# Side-chain replacements in a nanobody against ribosomal protein uL22

The surface this nanobody covered was mostly a face of β-strands, with nonpolar side chains in the middle and charged residues, loops and a helix around them. It belonged to the large ribosomal subunit protein uL22 from Katanobacteria.

Target sequence: MNEATVLGKYIRISPTKLGRSADLIRGIKVTEAKRRLEFAGNKSAEILLKRVNDGVSNAKNKGLKEENLLVKEVLIGPGPSAKRIRAGAQGRAKRILKKTSQLFIRLEELT

Starting nanobody: QVQLQESGGGLVQAGGSLRLSCAASRSISDLAAMNWYRQPPGMQRELVATIFNDGVTDYADSVKGRFTISRDRARNTVYLQMNSLKPEDTGVYYCNAMLKRRGSYLYDAYWGQGTQVTVSS

This is the structural model for those sequences.
């Protein structure tokens, strides 16, 4: 079974928000998944579409054709939170928590 | 509820090798994926390697051909074999596990405390 994987990265959006859009694409053909994400039009769909396109590019480099790809798995969970220090009012440092997500997309060739 | 403990870090000269271990408190056959991340000094954590439940692996471009992720299901342990180490590989290496939430499309993430790897020139 030939697969193309997109590795997880810091994605600055909450896992819950990504998860709503990920439900549109689990288990279907990549071509239909892209169409659904394009029409959804929200930020999480745009992020997912970009990552699906990264996966398609990886698959094409392996000689696979987009029309033969299925979205096998989309893993979404909390990423490492980053503490940010910013100047606050009156020069005090303030701690800001930046939530991120881990996002892994696995595409597989239809057989 | 997964506890992870990394070991095997240390100081090594450029060109050398290290093998990191990550012991899990539950069967790794239950986990959707196990990952290695690293945090170079002053930088964000970055994903280095992944092993999925079905054994498929993937790597960051910067480590392909030099690092190998593997597992021993009997010992509930995941390894990172790091060969041909470079000073830019220096950082804290974290083990991470993803466990699917029951009845959900989301996964929980669990992190170890990290192990320091320092590669001197």

All structures and outcomes here were computed, and none was checked by experiment. Numbering runs sequentially along each chain and follows no antibody scheme.

In the starting model, the binder's framework and CDR2 lay across target L7, L75 and F104, while CDR3 ran alongside target I76 and reached R26. Each mutant was built on the working design, meaning the best one so far, and compared with it.

## A33Y, F52L and D58V

Binder A33 grazed target L75, F52 rested on target T5, L75, F104 and R106, and D58 lay against target T5 and L7. The replacements made the binder less potent in predicted binding.

The pose shifted. Y33 hydrogen-bonded to target Q102, but L52 and V58 found no lasting partners, and binder L47 and T50 came off target F104. One new hydrogen bond probably could not repay so much lost packing.

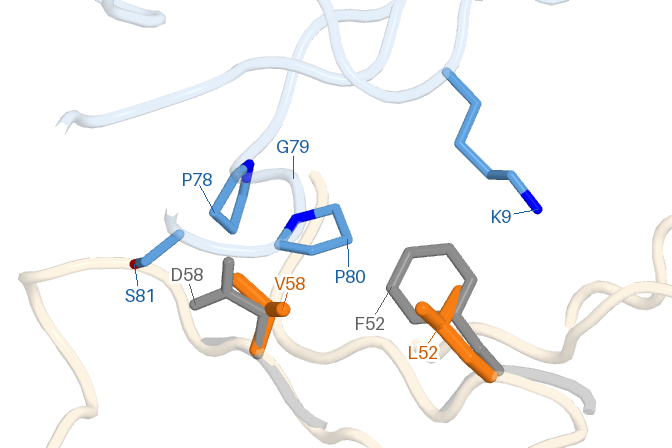
F52L and D58V near target K9, P78 and P80, with the old binder laid onto the new pose (old side chains gray, new ones orange, target residues blue). Only one of the repeated predictions is pictured each time, with dashes for its possible hydrogen bonds; the text counts only contacts that most of the models share.

## L106G and Y107W

In CDR3, L106 touched target P15 and I76, while Y107 covered target L75 and I76 and made a backbone-to-backbone hydrogen bond with I76. This pair was predicted to be a major setback.

No reliable pose emerged. Glycine may have removed useful packing, or tryptophan may have crowded the strand pairing.

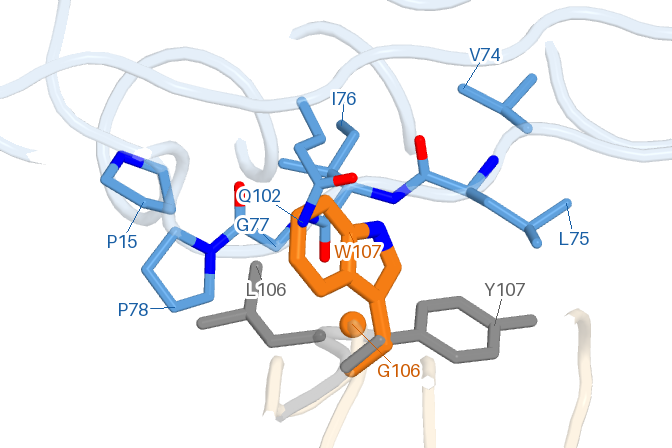
L106G and Y107W overlaid on the earlier pose, near target P15, L75 and I76.

## V56D, M98L and L106I

Binder V56 brushed target E3 and R106, M98 sat on target L75, Q102 and F104, and L106 met target P15 and I76. Against the working design, the computed binding outcome was a large loss.

The binder could not be placed with confidence. Two replacements looked conservative, but leucine branches where methionine is straight, and isoleucine branches closer to the backbone than leucine. Either could have spoiled the fit, and D56 might have repelled target E3.

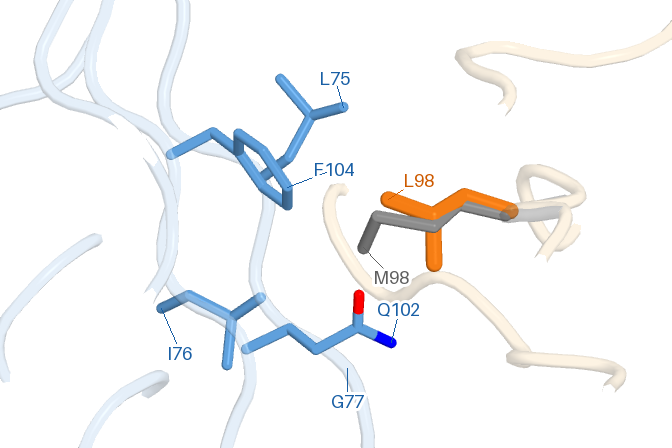
M98L overlaid on the earlier pose, near target L75, Q102 and F104.

## N53S and Y105N

Binder N53, in CDR2, had no regular partner. Y105, in CDR3, leaned on target G19 and D23 and had a backbone hydrogen bond to target R26. Carrying both replacements, the binder formed a stronger predicted interaction, and this mutant became the working design.

S53 also stayed clear of the target. N105 kept the backbone bond, packed against R26 and added a hydrogen bond to D23. A smaller polar residue plausibly suited this charged patch, though neither replacement was tested alone.

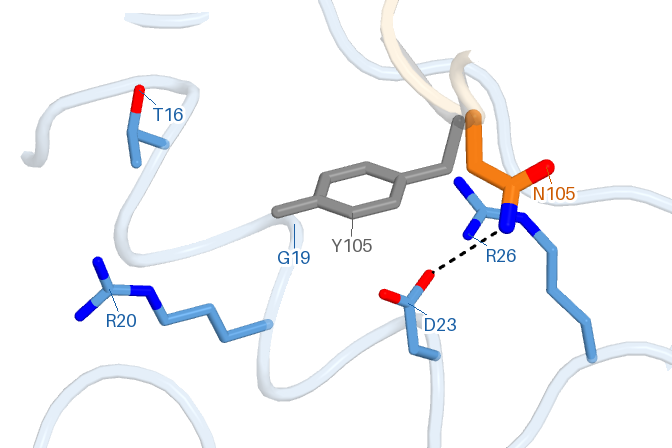
Y105N beside target G19, D23 and R26.

## F52L, Y59H and D108G

Binder F52 spanned target T5, L75, F104 and R106, whereas Y59 only skimmed target L7 and D108 only skimmed target P78. The replacements left the modelled binder far less sticky toward the target.

There was no trustworthy pose to inspect. Losing the aromatic ring at 52 was again a suspect, but the other two changes could have contributed.

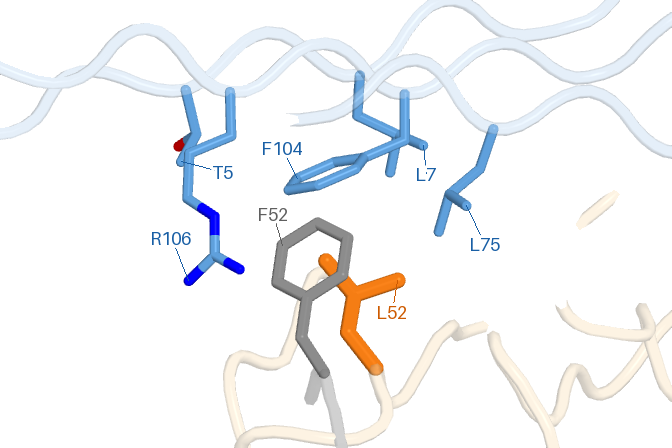
F52L among target T5, L75, F104 and R106.

## S104T, N105G and Y107N

Binder S104 made no lasting contact, N105 engaged target D23 and R26, and Y107 lay over target L75 and I76. This mutant's predicted grip was tighter than before, so all three replacements were carried forward along with S53.

T104 remained free, and G105 kept only the backbone bond to R26. N107 gave up the ring's packing but preserved the strand pairing and added another hydrogen bond to the I76 backbone. Binder A32 also settled onto target L75. Extra bonding along the target strand may have outweighed the lost side-chain contacts, although the credit belonged to the set.

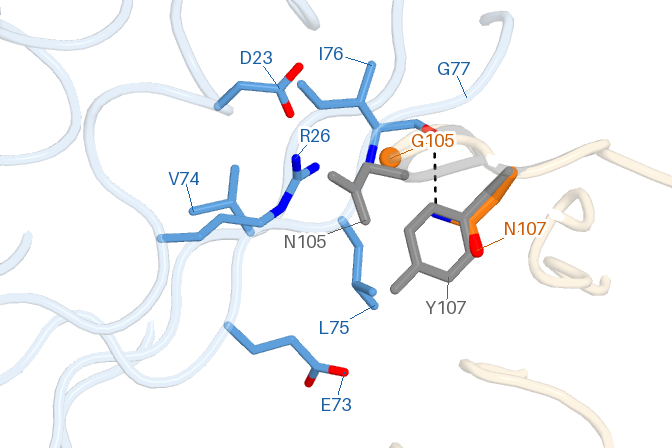
N105G and Y107N with target D23, R26, L75 and I76.

## G105Q, L106Y and D108W

Binder G105 held target R26 through its backbone, L106 rested on target I76, and D108 grazed target P78. The replacements rendered the binder much less potent in predicted binding.

No dependable pose was found. Three larger side chains may have been more than this stretch of CDR3 could fit against the target.

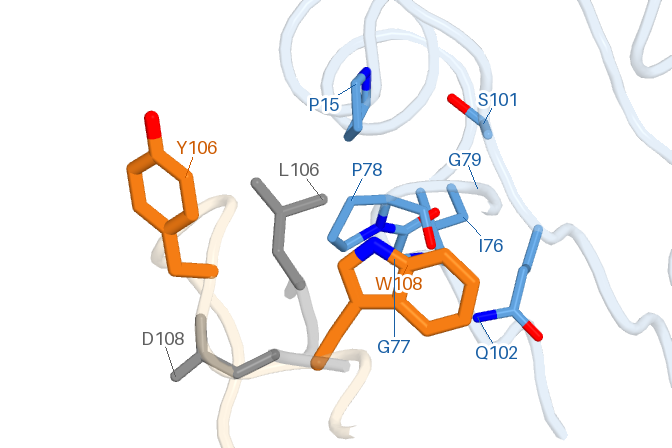
L106Y and D108W overlaid on the earlier pose, near target P15, I76 and P78.

## A33I, D54E and L106V

Binder A33 lightly touched target L75, and L106 contacted target I76. D54, in CDR2, formed salt bridges with target K72 and R106 despite the nearby negative charge of target E3. The prediction marked this mutant as a severe setback.

In a shifted pose, I33 reached target L75 and V106 met target P15. E54 bridged only to R106 and sat near another acid, target E73. Binder L47 gained contacts with target K9 and Y10, but Y37 lost its hydrogen bond to target Q102. The altered shapes seemingly pushed the interface out of register.

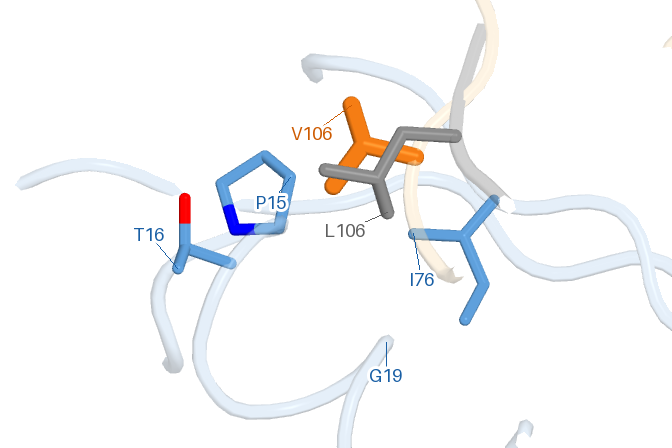
L106V near target P15, T16, G19 and I76.

## A33L, G105Y and N107Q

Binder A33 was just within reach of target L75, G105 bonded to target R26, and N107 bonded twice to the backbone of target I76. Relative to the working design, the predicted binding outcome was a loss.

Packing actually increased: L33 met target L75 and F104, Y105 met D23 and R26, and Q107 met L75 and I76. However, the R26 hydrogen bond and the extra bond to I76 disappeared, suggesting that the added bulk was a poor trade.

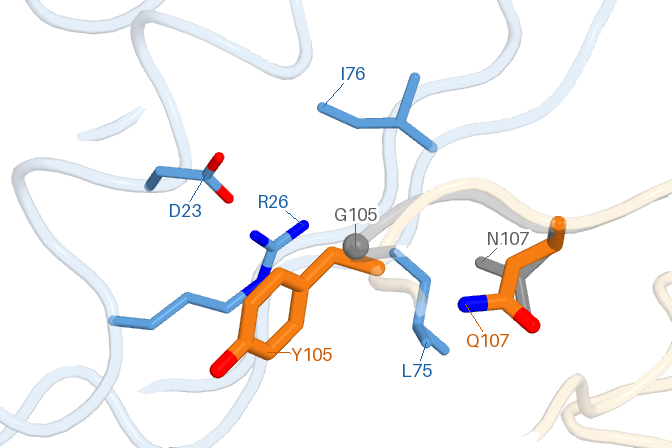
G105Y and N107Q with target D23, R26, L75 and I76.

## A32E and T50R

A32 in CDR1 sat against target L75, and T50 in CDR2 against target F104. With these replacements, the binder's computed interaction was far weaker than the working design's.

Its placement was uncertain. Both changes put long, charged side chains at a nonpolar patch, where crowding and the cost of shedding water probably counted against them.

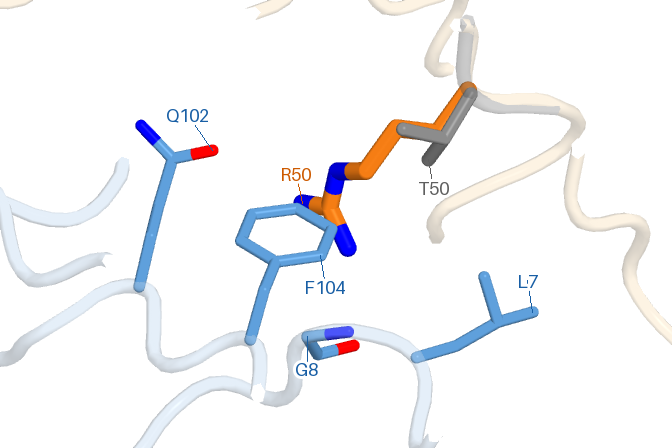
T50R overlaid on the earlier pose, near target L7, Q102 and F104.

## N96I and D108N

These CDR3 residues made only glancing contacts, N96 with target Q102 and D108 with target P78. Replacing them made the binder much less sticky in the prediction.

Neither new residue held a contact, the pose moved, and binder D54 lost its salt bridge to target K72. The local contacts did not explain so large a drop. The original residues may have supported the loop's shape.

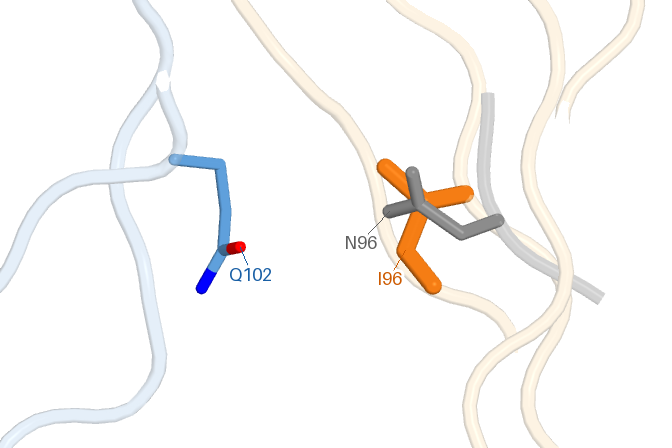
N96I beside target Q102.

## D58G and G105M

Binder D58 lay on target T5 and L7, and G105 made its backbone bond to target R26. This mutant's expected grip was far looser than before.

No convincing pose resulted. Stripping a side chain from CDR2 while adding a long one to CDR3 could have disturbed both edges of the interface.

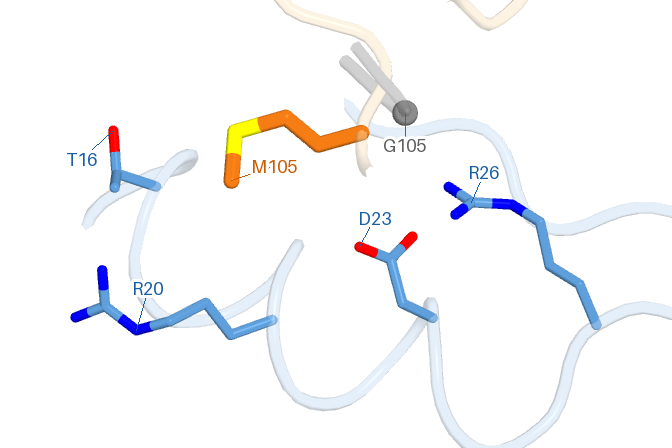
G105M near target T16, R20, D23 and R26.

## T104S and N107H

Binder T104 had no steady partner, while N107 made two hydrogen bonds to the backbone of target I76. The replacements left predicted binding potency about the same, and the working design kept T104 and N107.

S104 was likewise unengaged. H107 retained both bonds and added packing against target L75 and I76. Histidine apparently could do asparagine's job, with no evident benefit from the extra contact.

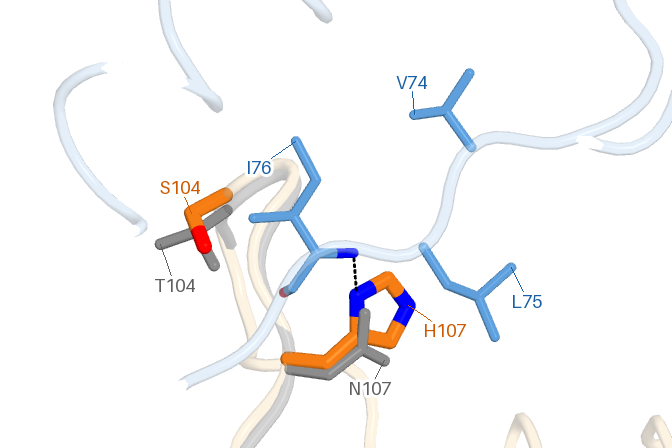
T104S and N107H with target V74, L75 and I76.

## G105Y and D108S

Binder G105 was linked by its backbone to target R26, and D108 brushed target P78. Judging by the prediction, this pair was a large setback.

The pose was too uncertain to read. Tyrosine at 105 had allowed a defined pose in earlier designs, which cast some suspicion on losing D108, or on the combination.

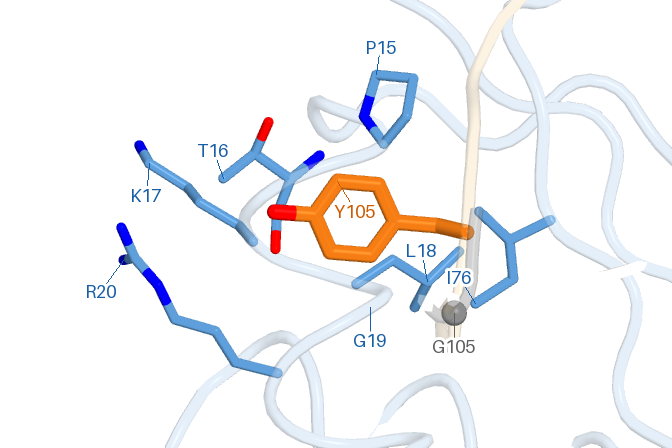
G105Y overlaid on the earlier pose, near target P15, G19, R20 and I76.

## D54L, D58E and N96Y

Binder D54 paired with target K72 and R106, D58 touched target T5 and L7, and N96 skimmed target Q102. Compared with the working design, the modelled binding outcome was a heavy loss.

E58 hydrogen-bonded to target T5 and Y96 to the backbone of target P78, but L54 scarcely reached R106. Both salt bridges were gone, and binder L47 and T50 left target F104. Those losses probably outweighed the new bonds.

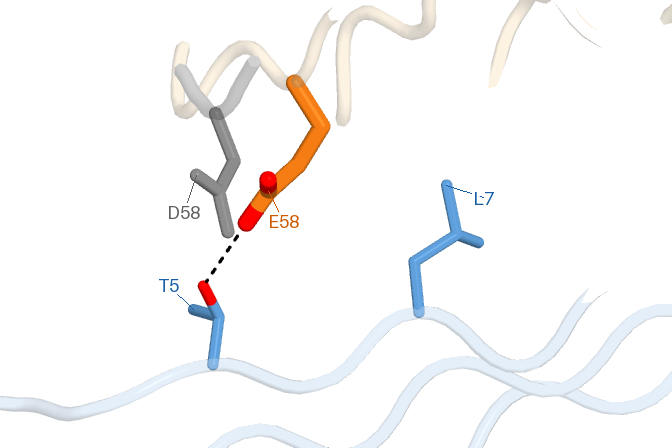
D58E beside target T5 and L7.

## F52D and N107L

Binder F52 covered target L75, F104 and R106, and N107 bonded to the backbone of target I76. Carrying this pair, the binder formed a much weaker predicted interaction than the working design.

No pose could be trusted. Aspartate was presumably a poor substitute for a ring on nonpolar surface, and leucine's side chain could not supply asparagine's hydrogen bond.

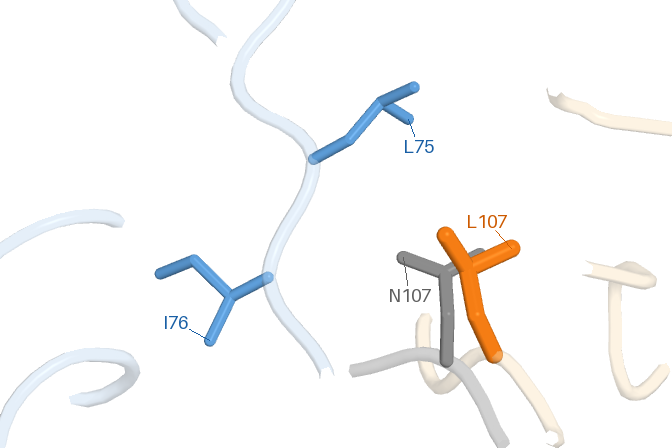
N107L overlaid on the earlier pose, beside target L75 and I76.

## F52P, D54E and Y59I

Within CDR2, F52 rested on target L75, F104 and R106, D54 bridged to target K72 and R106, and Y59 grazed target L7. The replacements were predicted to make the binder far less sticky.

The model gave no reliable placement. Proline removed the aromatic surface and may have distorted the loop, while the longer glutamate may have misplaced the charge.

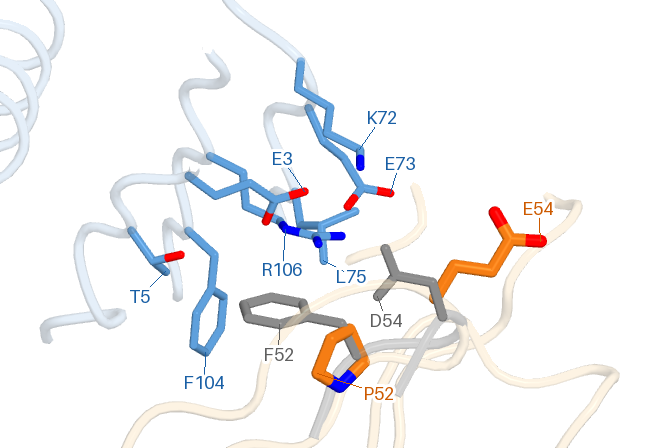
F52P and D54E overlaid on the earlier pose, near target K72, L75, F104 and R106.

## The final design: N53S, S104T, Y105G and Y107N

The best design overall combined these four replacements, with position 105 having passed through asparagine on its way to glycine. Its predicted binding was far better than the starting nanobody's, and its interface was modelled with confidence.

Final nanobody: QVQLQESGGGLVQAGGSLRLSCAASRSISDLAAMNWYRQPPGMQRELVATIFSDGVTDYADSVKGRFTISRDRARNTVYLQMNSLKPEDTGVYYCNAMLKRRGTGLNDAYWGQGTQVTVSS

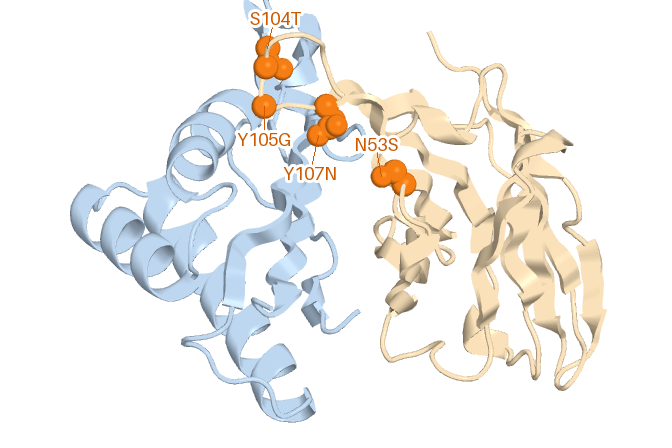
The whole final complex, with the target pale blue, the binder pale orange and the side chains that differ from the start as orange spheres.

## What this target wanted from a binder

Because replacements always came in groups, preferences at single positions remained inferences. On target L75 and F104, the predictions favored an aromatic F52 and a flexible, nonpolar M98, flanked by small residues at binder 32, 33 and 50. They also favored the short acid D54 between target K72 and R106, and D58 against target T5 and L7. Framework Y37, R45, L47 and W111 supplied further contacts but were never varied.

Along CDR3, the predictions favored hydrogen bonding over bulk: glycine at 105 with its backbone bond to target R26, leucine at 106, and asparagine or histidine at 107 to bond with the backbone of target I76.

The changes to avoid were charged side chains over the nonpolar center, larger residues at binder 33 or 105, and even conservative swaps of D54 or L106. Every mutant that altered binder Y59, N96 or D108 also fared far worse, so the predictions favored keeping those residues despite how little of the target they touched.